Mutating a minibinder against formylmethanofuran dehydrogenase

The target is formylmethanofuran dehydrogenase: MKNYDDVVEFHGHSCPGLALGYRVSLRALREFKKRSEDEELVAIVENNSCAVDAVQAMTGCTFGKGNLIFRDFGKQVYTFIVRPSGRGIRISVDWKRPPETEAEKTAWERYAGGDRSKKVIQIVHDRKAARVRHILDIDDRELMKVTKSEQKKLPPQAEIYQSIVCERCGEKVAEPKVRIKDGNLVCIPCMEGKR

The starting minibinder is: MTRGLGDFTGEEMAAIFKLGRELAEQPEARNPDAGVSADELWSFMDDFEPDSLQRRERLVERAMRILGLDTPDALAAKLEARR

Predicted starting complex, target first:
């Protein structure tokens, strides 16, 4: 099992969002530690924040394997299910941010506006580190709400398709993504005039 | 003339940070149909890294969705109106 430092190495830096995703993933892995080799874990993520990198690194649910499903709702909600049963849990993050000092509020606004003075950078850095530590240290019950979830209609598994050559650009296209334009088989970008 | 997601000044980015904080305190102003909370915008701001164009664009996009705004120009006008 990867630790937080492994997740930071994958993502490229430490941040509060990554720490949130790490904690969500630990909770999910505890739920499914005894699944069989025939069961496939699927993650449904309702945002595209840094937390999603932690979910991918920790759980092995990834975009490329087709077992990470993105639903663009802008919510800190993560549903983990197993195929084929649909048994799972829904995790809703409810992190209560520590209060900000006025110096912290000002420093972040200046930083966002382009201020790179040592004083501003130090305050920004210290606040990030403190928030990451807070997230890593608090109890699950203070960080997230977990409920049982059962999915009757499972996300589809990845499928392998034959390729067809686009008659306009010459690029290979998976068969279900081919379109017909003026009697020719074309890729979607060529159909839409984006080439 | 027509803004992309990456065409916001430092002053405008600072205003977005201020807006996100204010919306977290007064959630009634959010767009209930967007499915994006002010807390989600603040979470993106917490993860802000220096000078990443992609990170700026994602923050702008989230601010637009919270406010129910369809274009970056509409967001810029909203920020200007709040001065």
């Amino acid at each position: 099992m990867k630790n937080y430092d492994d997740v930071v190495e994958f993502h490229g830096h430490s941040c509060p969002g990554l720490a949130l995703g790490y904690r969500v993933s630990l909770r999910a892995l505890r739920e499914f530690k005894k699944r069989s080799e025939d069961e496939e874990l699927v993650a449904i993520v309702e945002n595209n924040s840094c937390a999603v990198d932690a979910v991918q690194a920790m759980t092995g649910c990834t975009f490329g394997k087709g077992n990470l499903i993105f639903r663009d709702f802008g919510k800190q909600v993560y549903t983990f299910i197993v195929r084929p049963s649909g048994r799972g849990i829904r995790i809703s993050v409810d992190w209560k941010r520590p209060p900000e000092t006025e110096a912290e509020k000002t420093a972040w606004e200046r930083y966002a506006g382009g201020d790179r003075s040592k004083k501003v950078i130090q305050i920004v850095h210290d606040r990030k580190a403190a928030r990451v530590r807070h997230i890593l240290d608090i109890d699950d019950r203070e960080l997230m709400k977990v409920t049982k979830s059962e999915q009757k209609k499972l996300p589809p598994q990845a499928e392998i398709y034959q390729s067809i050559v686009c008659e306009r650009c010459g690029e290979k296209v998976a068969e279900p993504k081919v379109r017909i334009k003026d009697g020719n088989l074309v890729c979607i970008p060529c159909m839409e005039g984006k080439r | 003339m027509t803004r992309g997601l990456g065409d916001f000044t430092g002053e405008e980015m600072a205003a977005i940070f201020k807006l996100g904080r204010e919306l977290a305190e007064q959630p009634e102003a959010r767009n209930p149909d967007a499915g994006v909370s002010a807390d989600e915008l603040w979470s993106f701001m917490d993860d802000f890294e220096p000078d990443s164009l992609q990170r700026r664009e994602r923050l702008v996009e989230r601010a637009m969705r919270i406010l129910g705004l369809d274009t970056p120009d509409a967001l810029a006008a909203k920020l200007e109106a709040r001065r």

All structures and outcomes here come from computational prediction, not measurement.

The first variant makes the binder mutations E49P and A74E. Loop residue E49 forms a salt bridge with target K128, while A74 in helix 4 has no stable contact. Predicted affinity decreases, and no reliable bound pose emerges. Proline removes a charge and may distort the loop, though A74E could contribute. The starting sequence remains the working design.

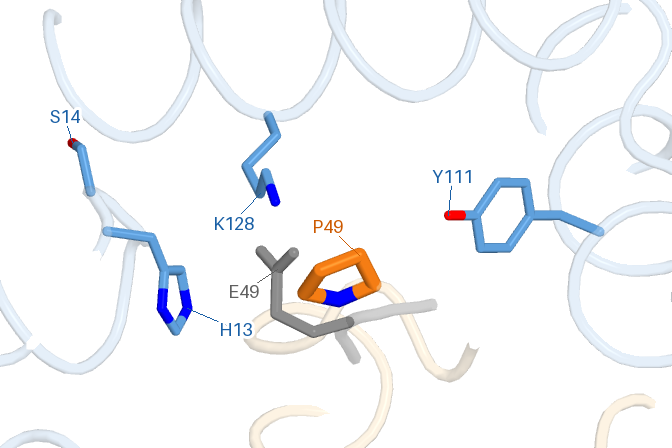
E49P near target Y111 and K128, with the old side chain gray, the new one orange and target residues blue. Only one of the repeated predictions is pictured each time, with dashes for its possible hydrogen bonds; the text follows the consensus of the predictions, so the two can differ.

Next come F17N and R58H. F17 in helix 1 rests against target W108 and A112, and R58 in helix 3 hydrogen-bonds to the backbone of target N48. This variant badly underperforms in silico, and its placement is uncertain. A small polar asparagine is probably a poor substitute for a ring on that nonpolar patch.

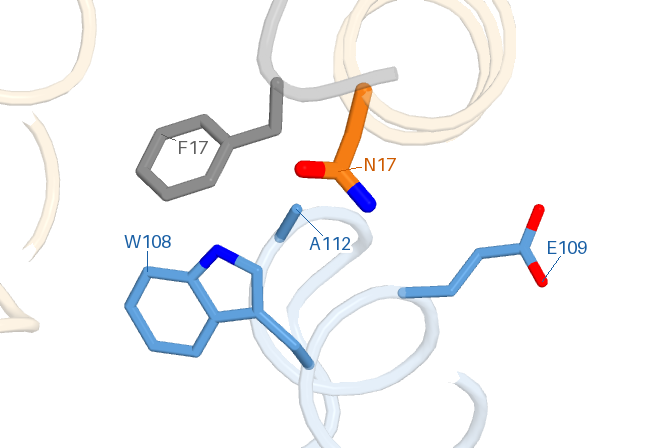
F17N beside target W108, E109 and A112.

E49D and R58Q shorten the side chains that reach target K128 and N48. Predicted affinity increases, and this becomes the working design. Neither new residue holds a contact, and binder R62 and R65 also lose their salt bridges to target D72. Those helix 3 interactions appear dispensable, but the contacts do not explain the gain.

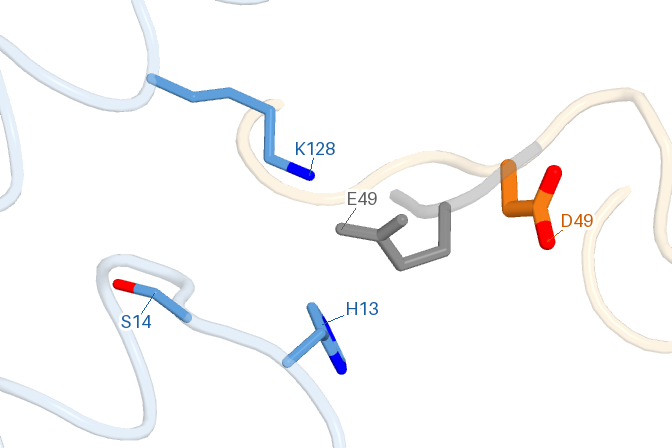
E49D with target H13, S14 and K128.

G10L adds bulk where helix 1 grazes target G113, and D51E lengthens a loop residue paired with target R116. Predicted affinity is much lower, with no convincing pose. Leucine may crowd the approach, or the longer acid may misalign the salt bridge.

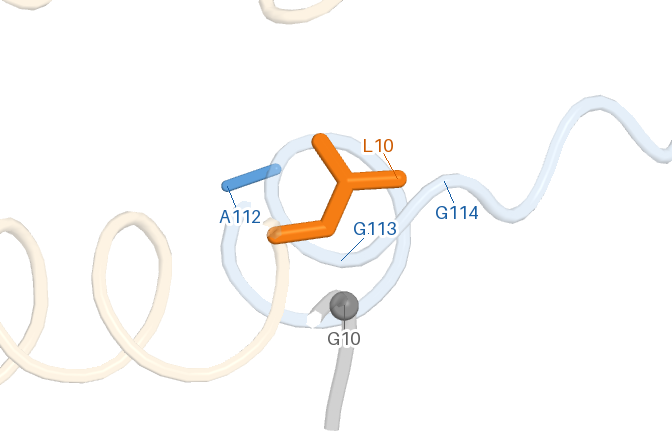
G10L near target A112, G113 and G114.

F17L and K18I change neighbors in helix 1. F17 now lies against target W108, E109 and A112, and K18 against E109. The pair underperforms heavily in silico and cannot be placed with confidence. Leucine may not cover the patch as a flat ring does, and isoleucine removes a positive charge beside an acid.

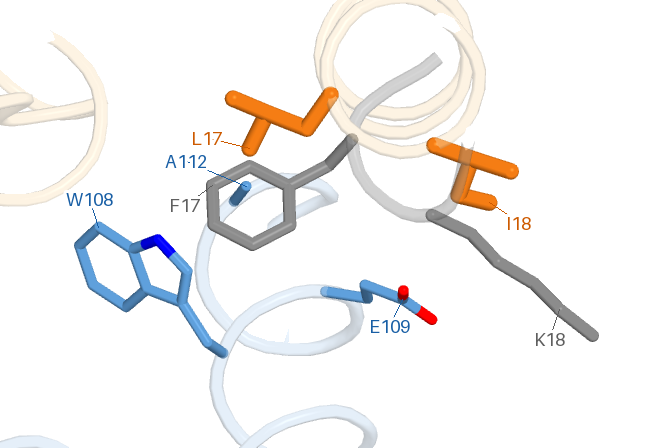
F17L and K18I facing target W108, E109 and A112.

R30W alters a loop residue with no lasting target contact, and R55Q a helix 3 residue that just brushes target C50. The variant outperforms the working design in silico and replaces it. Neither new side chain engages the target consistently, so the contacts leave the reason open.

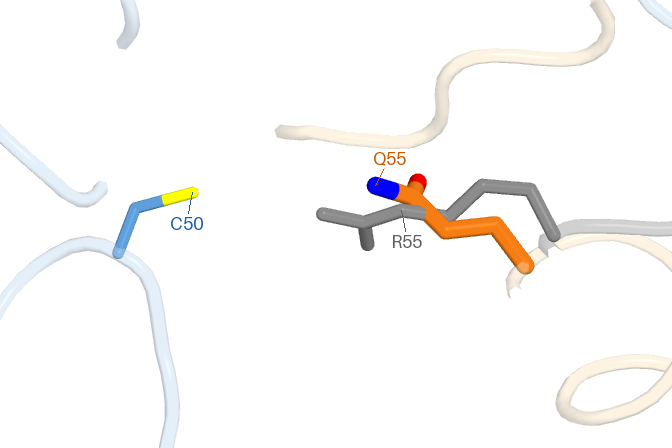
R55Q with target C50.

F48Y and P50K both fall in the loop after helix 2, where F48 meets target A112 and P50 meets Y111 and A112. Predicted affinity decreases sharply. Y48 touches both of those target residues and makes a backbone hydrogen bond to target K128. K50 keeps the Y111 contact but sits close to target R116. Repulsion between these positive charges, or the loss of proline's rigidity, may outweigh the added contacts.

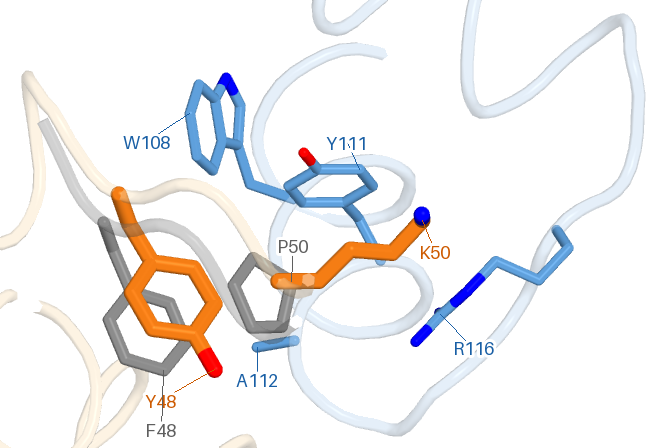
P50K and F48Y among target W108, Y111, A112 and R116.

G10M replaces the glycine skimming target G113, and W42E replaces a helix 2 tryptophan lying against target R97. Predicted affinity is lower, even though M10 contacts target G113 and G114 and E42 forms a salt bridge with R97. An exposed ion pair may be worth less than a broad ring against arginine, although methionine could also be responsible.

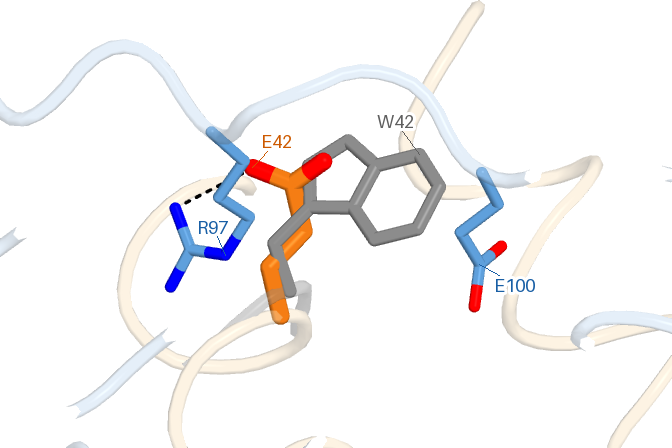
W42E beside target R97 and E100.

E40Q, Q58R and R62M arrive together. E40 in helix 2 touches target G74, while Q58 and R62 have no regular partners. Predicted affinity is essentially unchanged, so the working design stays. Q40 keeps the G74 contact, R58 only grazes target N48, and binder S43 gains a hydrogen bond to target Q76. These changes may be minor or may cancel out.

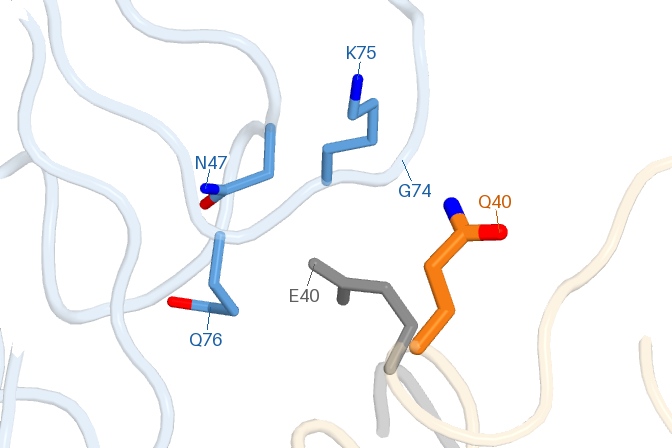
E40Q near target N47, G74, K75 and Q76.

Another variant combines W42Q, D46F and F48I. W42 leans on target R97, and F48 on target A112. D46 in helix 2 touches target P16 and forms salt bridges with R97 and R131. Predicted affinity decreases steeply, and no dependable pose remains. Putting phenylalanine where an acid paired with two arginines is a plausible cause, though three contacts change at once.

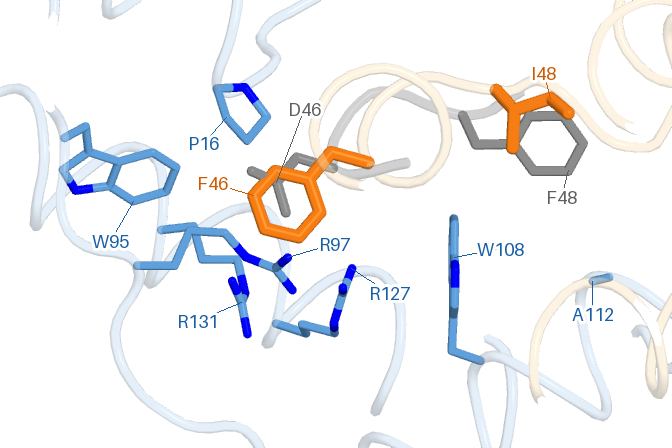
D46F and F48I with target P16, R97, A112 and R131.

G20S, at a helix 1 position without a stable contact, is now combined with E40Q and R62M. As before, E40 touches target G74 and R62 has no partner. Predicted affinity is higher, and all three join the working design. Q40 stays on G74, while S20 and M62 make no lasting contacts. Binder D47 trades its hydrogen bond to the target G17 backbone for one to H13 and a salt bridge with K128. Since E40Q and R62M were neutral alongside Q58R, the difference seems to lie in adding S20, which might steady the helix, or in keeping Q58.

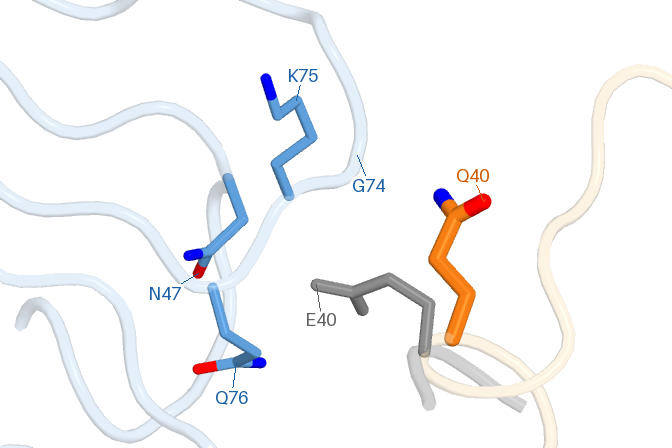
E40Q alongside target G74 and Q76.

E25V changes a helix 1 residue at the edge of target K105. It comes with D46V, at the acid bridging target R97 and R131, and F48W, at the ring on target A112. The variant underperforms by a wide margin in silico and has no clear pose. Valine cannot make the salt bridges, and tryptophan may be too bulky.

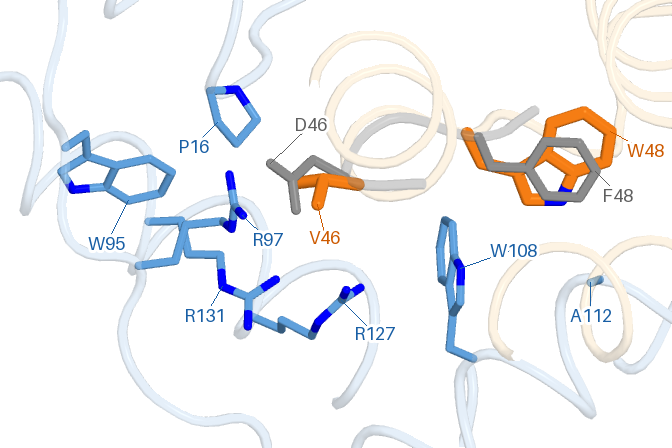
D46V and F48W among target R97, W108, A112 and R131.

M13F and S43Q enlarge two side chains. M13 in helix 1 lightly touches target A112 and G113, and S43 in helix 2 hydrogen-bonds to target R97. The variant performs about the same in silico and is not kept. F13 settles against A112, and Q43 bonds to target S49 and Q76 instead. Other gains come with losses, including binder D47's links to target H13 and K128, suggesting an even trade.

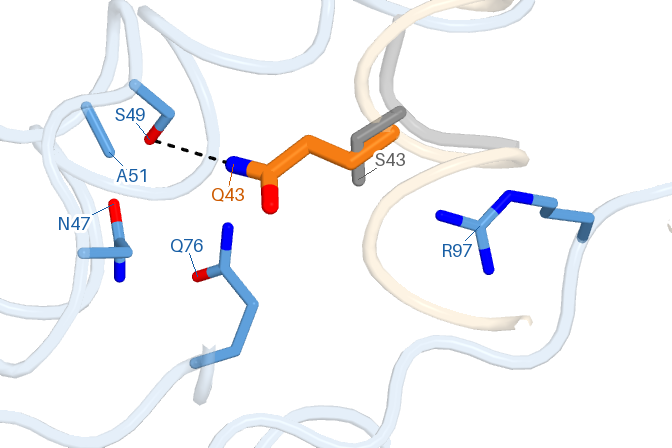
S43Q with target S49, Q76 and R97.

R21L, Q40L and F48L introduce three leucines. R21 in helix 1 forms salt bridges with target E100 and E109 and bonds to the K105 backbone. Q40 touches target G74, and F48 target A112. Predicted affinity decreases. L40 adds contacts with target N47 and Q76, but L21 and L48 hardly reach the surface, and binder D46 and D47 lose their bridges to target R131 and K128, respectively. The lost charge pairs probably outweigh the gains, which include a bridge from binder E25 to target K105.

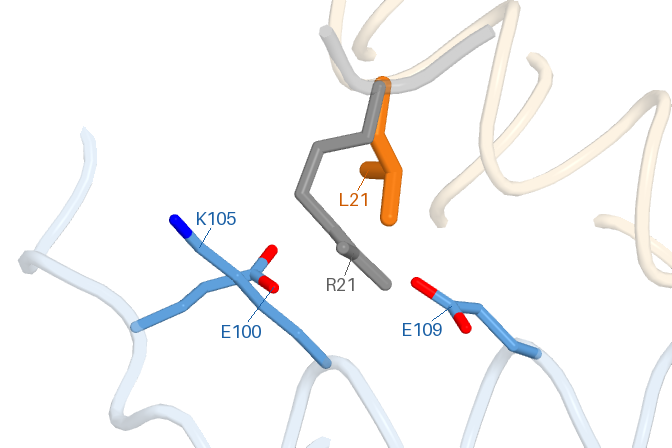
R21L near target E100, K105 and E109.

F17E, D46E and D51N alter the ring on target W108, the acid paired with target R97 and R131, and the acid paired with target R116. Predicted affinity is far lower, without a trustworthy pose. A charge on the nonpolar patch, an overlong acid at position 46 and a neutralized salt bridge could each contribute.

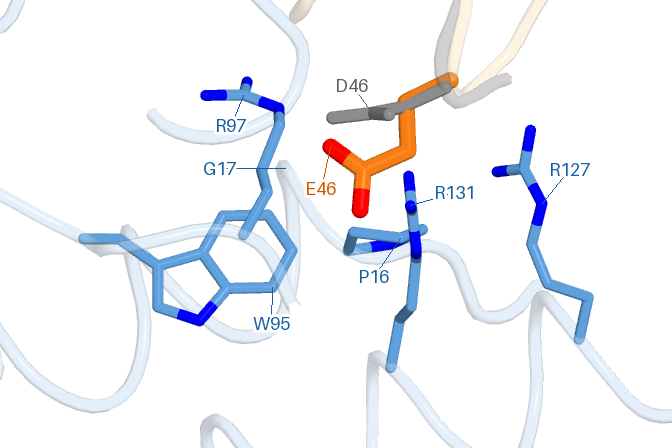
D46E laid onto the earlier design's pose, near target P16, R97 and R131.

The best design overall carries G20S, R30W, E40Q, E49D, R55Q, R58Q and R62M. Its interface is confidently modelled, and its predicted affinity is much higher than that of the start.

Its sequence is: MTRGLGDFTGEEMAAIFKLSRELAEQPEAWNPDAGVSADQLWSFMDDFDPDSLQQREQLVEMAMRILGLDTPDALAAKLEARR

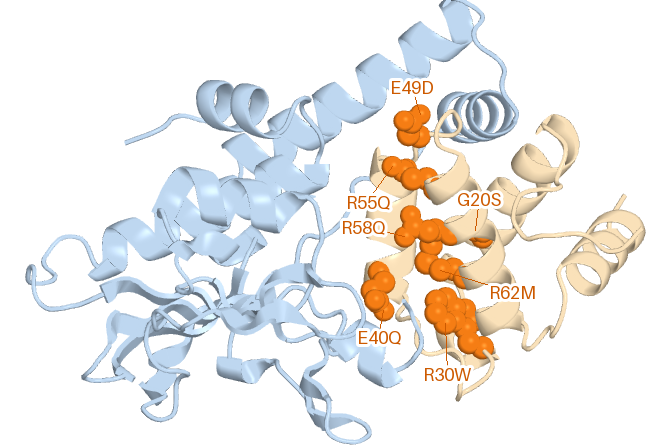
The final complex, with the target pale blue, the binder pale orange and side chains that differ from the start as orange spheres.

For this target, the predictions favor nonpolar packing surrounded by complementary charges. On binder helix 1, that means aromatic F17 against target W108 and A112, with positive K18 beside target E109 and R21 bridging E100 and E109. On helix 2, it means broad W42 and small polar S43 at target R97, Q40 against target G74, and two short acids: D46 for target R97 and R131, and D47 for target H13 and K128. In the following loop, F48 and P50 cover target A112 and Y111, while acidic D51 pairs with target R116.

The predictions disfavor variants that replace binder F17, D46, F48 or D51, enlarge G10, or put a positive charge near target R116, although these mutations always come with others, so individual blame is uncertain. The favored variants keep the central side chains and change positions at or beyond the rim of the interface.